Target, the Arabidopsis thaliana E3 ubiquitin-protein ligase makorin (MKRN): MSDRILCKFFVHGSCLKGENCEFSHDSKDPPNNVCTFYQKRICLYGSRCRYDHVRAASNLPLSSDSESLDRSISTTPSRHLQQQGDNNDGDKSSNVYCIHPREYPICSFAAAGDCPRGNQCPHMHGDLCNTCGKKCLHPFRPEEREEHTKECEKKQKHIEALKQSQDIECSVCLDRILSKATPGERKFGLLTECDHPFCIQCIRNWRSSAPVSGMDVNSTLRACPICRKLSYFVVPSVVWYSSPEEKKEIIDIYKAKLRSIDCKHFNFGNGNCPFGASCFYKHAYSDGHLEEVVLRHLGSQEGETVITDSIRLSEFLGGLQIF

Starting minibinder, 95 residues: SKVTIVVTVEGDPEELKRIAISLRSLARADGLKVEVRIETDGKTITVRVEGSPEEVAWFLLLLMDLAKKRGAKVTVEIDGEKISLDEWIKRAQEG

Structure prediction before any mutation:
């Protein structure tokens, strides 16, 4: 018995797959590819089914001729590819008993990037994703297409950011930050108020240094070692930014991580957080209710009266009697 | 008024090279108001820092950060007395 079964739609001049068809476009191949789901009365494809719907020994009449391709299978698997210029788009039937279009699988090899059978593959190949170049987009599952597109673009954006970050050196030690030995060392320490790059270790060591007499420790240790601008937090990142928008995105992702952690200084409403509304940590009471950030509405100018009750970091550390 | 501090850095020769490069870069940074001279004999680095007490302290904290990262030992000379940078910092912290 031949390994190939005659394409029903090719015989009737309605195959939409052309050279990508999984079935034979050689009229000499056997047409005995009866839909087993139809035989069991569960095929949901109807006129769109690629298998024959036969209840008795009747054959489907041929309605039109198509060009036959010469088949060379003596040294390679049968790979007859015929590109049909014209296919009639028939109405889709919602009352079919083969396989629902959404349930029809795509070739996993093509989806992974390389199908060894190429255009001769008997399985449906997915649509091409322009970002990764793989035929992995299921034609009838828009939710999977959207999910892949979003995730694929995210991965590509990250790869490009890593590429652009490769040559960036720490402003203190001058090492290329992404050339360090371990993943934990291959992190930038981003300051919110300036654009000087640091490796995470150098900037954390700077901020944890012991003060010396005669220095304003709080202002000094929270200041950028290079430009002295104060930044409340060091934001770790595996990539560097090339625009203010990318910087904000990195900061916002880090804030989101910290908002899942209860602030020890707020202490469920029983303490005072020195960062106030600028704090990245979660300010939740014991019952889980979040602290409201209330802007003063009695001020003469919006924004200019907001959060003036926040304690500066230097005042907080001074209150701990750290020299 | 200006102070002058002499610092001696000892460590692995390759790490000392990187420390010296970093210190020269930092000494040229716009935000740092010190005069710095760096001499090396290949085994040690001698760093002479001159500036206001606040600016010299800032530079010494940066040097400590670099030394800690690169496994180098730092000795400070003040009025002819040589002490480790760690000990000098402890004295400054105590008051």
């Amino acid at each position: 018995m031949s390994d190939r079964i005659l394409c029903k739609f090719f015989v009737h001049g309605s195959c939409l797959k052309g050279e990508n068809c999984e079935f034979s476009h050689d009229s000499k191949d056997p047409p005995n590819n009866v839909c087993t789901f139809y035989q069991k009365r569960i095929c949901l494809y109807g006129s769109r089914c690629r298998y024959d719907h036969v209840r008795a020994a009747s054959n489907l009449p041929l309605s039109s001729d198509s060009e036959s391709l010469d088949r060379s299978i003596s040294t390679t698997p049968s790979r007859h590819l015929q590109q049909q210029g014209d296919n009639n788009d028939g109405d889709k039937s919602s009352n079919v008993y083969c396989i629902h279009p959404r349930e029809y699988p795509i070739c996993s090899f093509a989806a992974a990037g390389d199908c060894p059978r190429g255009n001769q593959c008997p399985h449906m190949h997915g649509d091409l994703c322009n970002t990764c170049g793989k035929k992995c987009l299921h034609p009838f599952r828009p939710e999977e297409r959207e999910e892949h597109t979003k995730e694929c673009e995210k991965k590509q954006k990250h790869i490009e950011a890593l590429k652009q970050s490769q040559d960036i050196e720490c402003s203190v030690c001058l090492d290329r930050i992404l050339s360090k030995a371990t993943p934990g060392e291959r992190k930038f320490g981003l300051l919110t108020e300036c654009d000087h790059p640091f490796c995470i270790q150098c900037i954390r060591n700077w901020r944890s240094s012991a003060p010396v007499s005669g220095m304003d420790v709080n202002s000094t240790l929270r200041a950028c070692p290079i430009c002295r601008k104060l930044s409340y937090f060091v934001v770790p990142s595996v990539v560097w930014y090339s625009s203010p928008e990318e910087k904000k995105e990195i900061i916002d992702i880090y804030k989101a991580k910290l908002r899942s952690i209860d602030c020890k200084h707020f202490n469920f409403g029983n303490g005072n957080c020195p960062f106030g509304a600028s704090c990245f940590y979660k300010h939740a009471y014991s019952d889980g209710h979040l602290e409201e950030v209330v802007l003063r509405h009695l001020g003469s100018q919006e924004g200019e009266t907001v959060i003036t009750d926040s304690i500066r970091l230097s005042e907080f550390l001074g209150g701990l009697q750290i020299f | 008024s200006k102070v002058t501090i002499v610092v001696t850095v000892e460590g692995d020769p390759e790490e000392l090279k990187r420390i010296a490069i970093s210190l020269r870069s930092l000494a040229r940074a716009d935000g740092l108001k010190v005069e710095v001279r760096i001499e090396t004999d290949g085994k040690t680095i001698t760093v002479r820092v001159e500036g206001s007490p606040e600016e010299v302290a800032w530079f010494l904290l940066l040097l400590m950060d670099l030394a800690k990262k690169r496994g180098a030992k730092v000795t400070v000379e003040i009025d002819g007395e040589k002490i480790s940078l760690d000990e000098w910092i402890k004295r400054a912290q105590e008051g």

The site on the target is mostly loops. It includes the stretch from Ser171 to Asp175, a hydrophobic patch around Trp206, Met215 and Pro225, and the neighboring Ile226 and Arg228. Binder helix 1 meets the first stretch through Arg18, Ser22 and Ser25. Binder helix 2 lays Trp58, Leu61 and Leu62 against the patch, then reaches target Cys173 with Leu66, Lys69 and Arg70. The structures and all effects on binding are computed, presumably sensible estimates, and none has been measured. Each candidate is built on and compared with the reference, meaning the best design so far.

Asp30Ala, in binder helix 1, decreases predicted affinity. The aspartate has no steady partner on the target, yet with alanine the binder cannot be placed with confidence. No lost contact explains the result, and the starting design remains the reference.

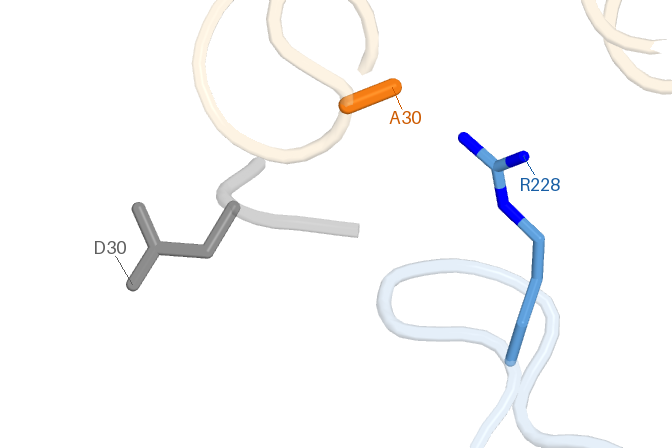
Asp30Ala near target Arg228, with the old side chain gray, the new one orange and target residues blue. The close-ups each come from a single predicted structure, whose polar contacts are dashed; the text counts only contacts that most of the models share.

With Asp30Ile, predicted affinity is about unchanged. Isoleucine only grazes target Pro225. Elsewhere, gains such as a hydrogen bond from binder Asp65 to target Ser209 come with losses such as the salt bridge from binder Arg18 to target Asp175. These may cancel out, and the replacement is not kept.

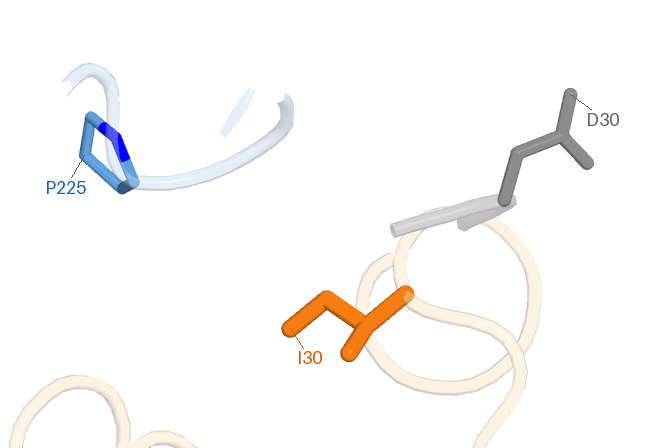
Asp30Ile beside target Pro225.

Asp30Leu increases predicted affinity. Leucine rests against target Ile226, giving this position a hydrophobic partner that aspartate lacks. The gain comes despite lost polar contacts, including those from binder Gly31 and Glu55 to target Arg228. Leucine and isoleucine are the same size, so shape probably matters: branching farther from the backbone may let leucine meet Ile226. This candidate becomes the reference.

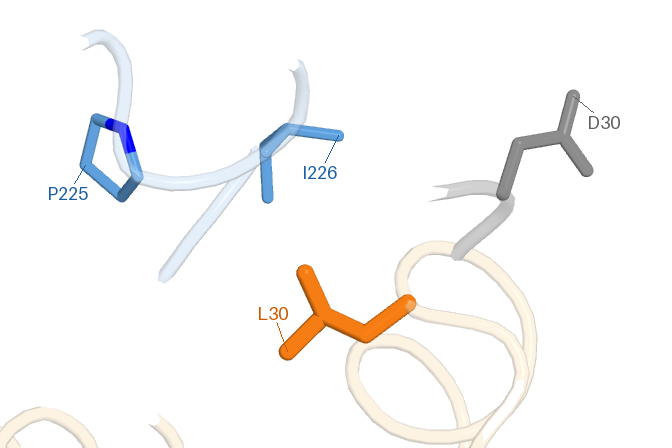
Asp30Leu with target Pro225 and Ile226.

Predicted affinity decreases sharply with Leu30Tyr. Where leucine sits against target Ile226, tyrosine leaves the binder without a reliable placement. Its long, rigid ring may not fit, which would make this a spot for a medium-sized aliphatic side chain. Leu30 stays.

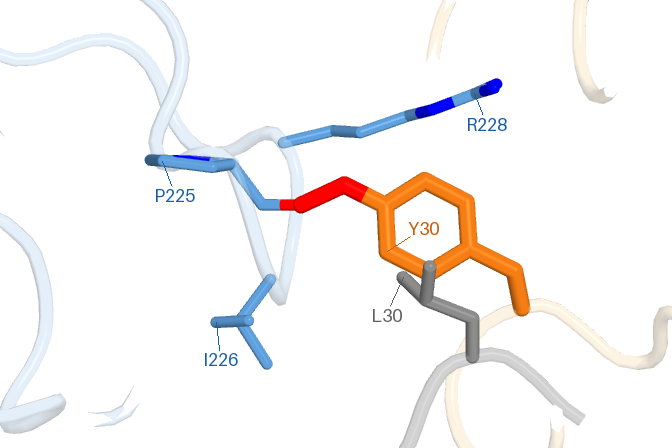
Leu30Tyr with target Pro225, Ile226 and Arg228.

Leu26Met, a turn earlier in helix 1, brings a large decrease in predicted affinity. Leu26 only brushes target Ser171, Val172 and Ile226, and the methionine complex is too uncertain to interpret. Such light contacts do not explain so large an effect. Leucine may help support the binder's own helices, and it is retained.

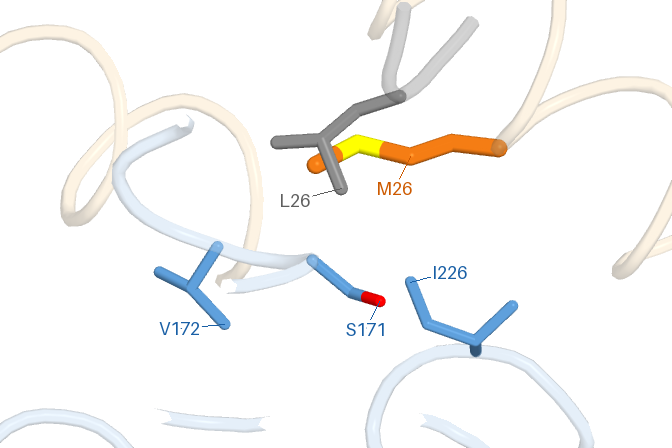
Leu26Met among target Ser171, Val172 and Ile226.

In helix 2, Leu61Met increases predicted affinity. Leucine already touches target Trp206, Val212 and Met215, and methionine keeps these partners while adding Pro211. Its longer, unbranched side chain plausibly follows the curve of this target loop better while staying hydrophobic. Met61 joins Leu30 in the reference.

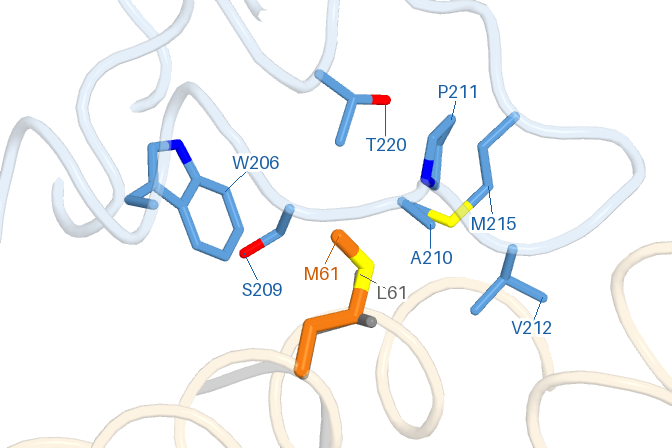
Leu61Met with target Trp206, Pro211, Val212, Met215 and their neighbors.

Asp65Trp decreases predicted affinity by a wide margin. The aspartate's hydrogen bond to target Ser209 gives way to ring contacts with target Val172, Cys202 and Asn205, and the whole binder shifts. Binder Ser22 and Leu66 lose contacts with target Cys173, and Met61 leaves target Val212, while the binder's N-terminus picks up target Tyr45 and Phe323. The likely reading is that tryptophan is too bulky to fit without disturbing the rest of the interface, and it is dropped.

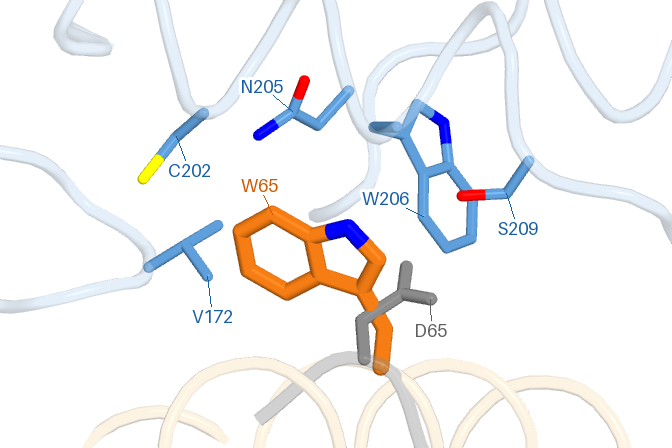
Asp65Trp with target Val172, Cys202, Asn205, Trp206 and Ser209.

Leu26Met, now on the reference carrying Met61, again lowers predicted affinity steeply. Leucine makes the same glancing contacts with target Ser171, Val172 and Ile226, and methionine again yields no dependable binding geometry. Seeing this in both backgrounds strengthens the case for keeping Leu26.

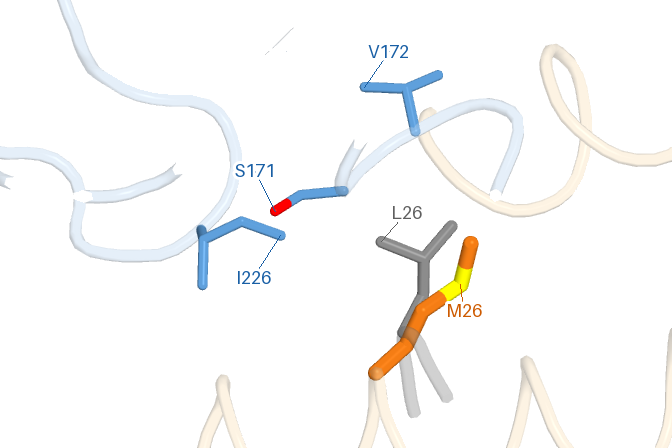
Leu26Met in the Met61 background, with target Ser171, Val172 and Ile226.

For Leu62Met, the decrease in predicted affinity is large. Binder Leu62 spans target Val172, Trp206 and Pro225, linking separate parts of the site, whereas the methionine candidate has no convincing docked arrangement. A compact, branched side chain may be needed at this junction, so Leu62 stays. The very replacement that helps at position 61 is costly one residue along.

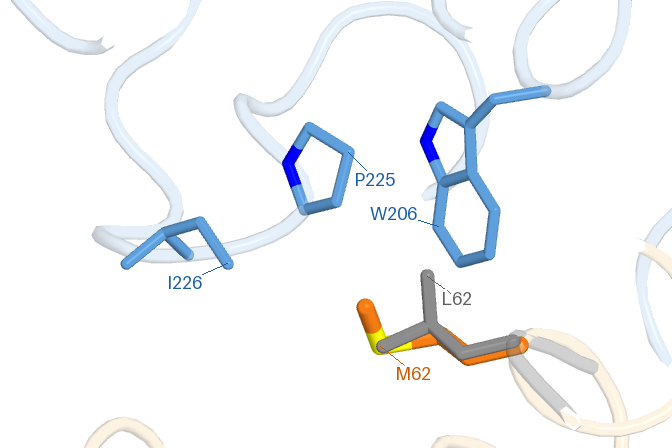
Leu62Met facing target Trp206, Pro225 and Ile226.

Back in helix 1, Ser22Tyr decreases predicted affinity. Serine hydrogen-bonds to the target backbone at Val172 and Cys173, while tyrosine bonds to the backbone of Ser171 and leans on Leu174. Other contacts rearrange too: binder Leu30 trades target Ile226 for Arg228, and binder Asp65 loses target Ser209. A short hydroxyl side chain probably lets the helix sit closer to this loop, and serine is kept.

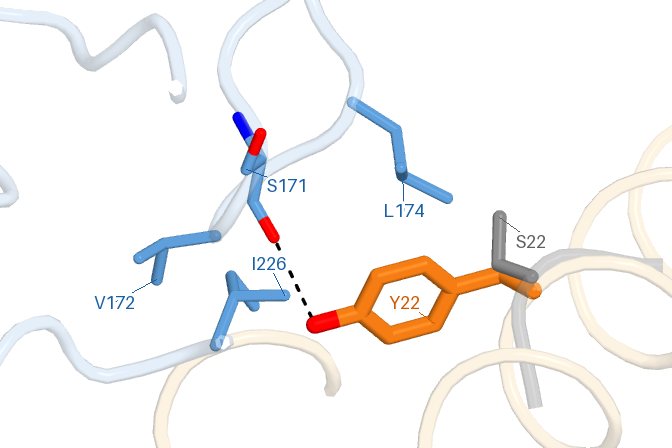
Ser22Tyr with target Ser171, Val172, Leu174 and Ile226.

Predicted affinity increases with Asp65Ile. The hydrogen bond to target Ser209 is exchanged for packing against target Asn205 and Trp206. Binder Gln93 also gains contact with target Ala210, although Met61 loses target Val212. Isoleucine seems to extend the hydrophobic face of helix 2 without the charge of aspartate or the bulk of tryptophan. The reference now carries Leu30, Met61 and Ile65.

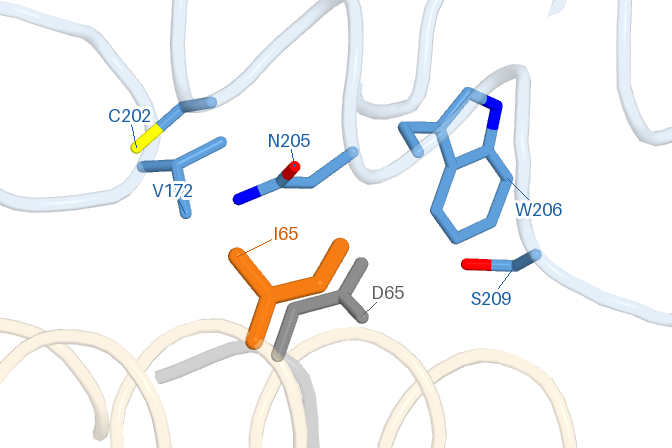
Asp65Ile with target Val172, Cys202, Asn205, Trp206 and Ser209.

Trp58Tyr gives a decrease in predicted affinity. Tyrosine preserves much of what tryptophan does, touching target Trp206, Met215, Thr220 and Pro225 and hydrogen-bonding to the Pro225 backbone, but it no longer lies against Arg228. Binder Leu30 and Leu62 also lose target Ile226 and Val172, respectively, and gains around target Leu174 and Val212 apparently do not compensate. The larger indole probably fills this part of the site better, so Trp58 remains.

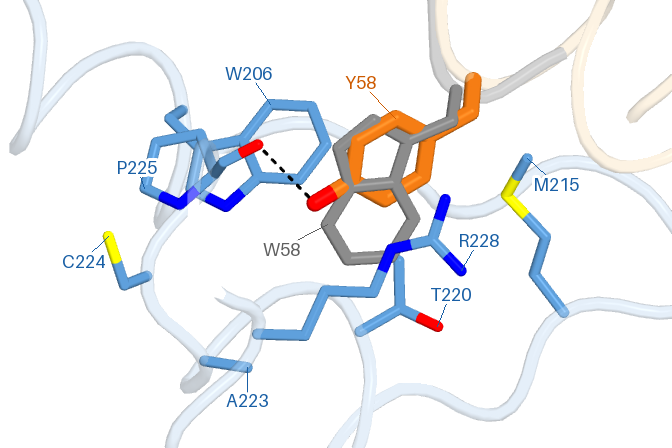
Trp58Tyr amid target residues including Trp206, Met215, Thr220, Pro225 and Arg228.

Ala29Trp leaves predicted affinity roughly where it is. Alanine hardly reaches target Ile226, and tryptophan makes fuller contact with it. Among other shifts, however, binder Leu62 loses target Val172 and binder Gln93 loses target Ala210. There appears to be room for a large ring here but no net benefit, and the reference keeps alanine.

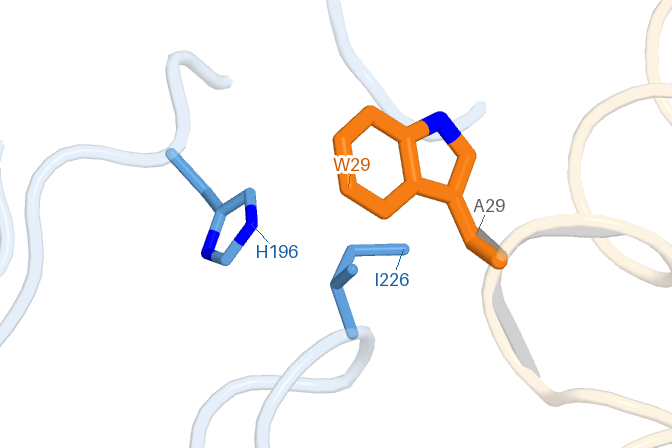
Ala29Trp near target His196 and Ile226.

Ile21Phe makes no appreciable difference to predicted affinity. Both side chains only skim target Leu174. Binder Ser22 gains contacts with target Val172 and Cys173, while binder Gln93 stops packing against target Ala210. Position 21 probably lies at the rim of the interface, where a ring adds little, and isoleucine stays.

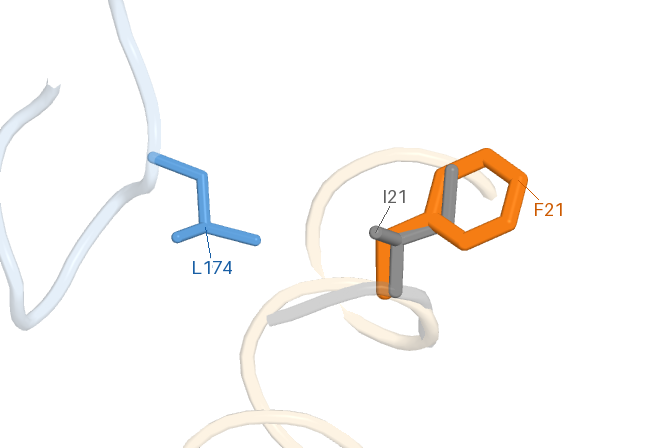
Ile21Phe beside target Leu174.

The best design overall is Asp30Leu/Leu61Met/Asp65Ile, with a confidently modelled interface and a large increase in predicted affinity over the start: SKVTIVVTVEGDPEELKRIAISLRSLARALGLKVEVRIETDGKTITVRVEGSPEEVAWFLMLLMILAKKRGAKVTVEIDGEKISLDEWIKRAQEG

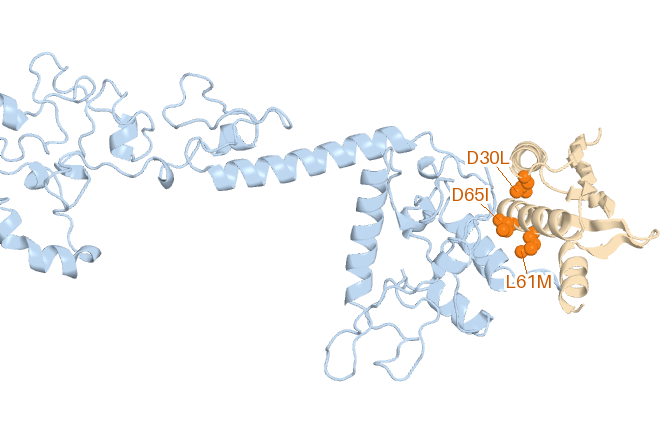
The whole final complex, with the target pale blue, the binder pale orange and the Asp30Leu/Leu61Met/Asp65Ile side chains as orange spheres.

For this target, the predictions favor a closely fitted hydrophobic face on binder helix 2, centered on target Trp206. That means tryptophan at 58, which also bonds to the target's Pro225 backbone, flexible methionine at 61, leucine at 62 and a medium-sized hydrophobic residue such as isoleucine at 65. On helix 1 they favor leucine at 30 against target Ile226, leucine at 26 despite its light contacts, and a small serine at 22 to bond with the target backbone at Cys173.

Binder Leu66, Lys69 and Arg70 complete the modelled interface around target Cys173 and Asp175, and binder Ala92 and Gln93 meet the target loop from Ala210 to Ser213, though no replacement tests these positions. The predictions disfavor aromatic bulk in the form of tyrosine at 22 or 30 or tryptophan at 65, as well as methionine at 26 or 62, alanine at 30 and the smaller tyrosine ring at 58. Larger rings at 21 and 29 are tolerated but bring no predicted gain.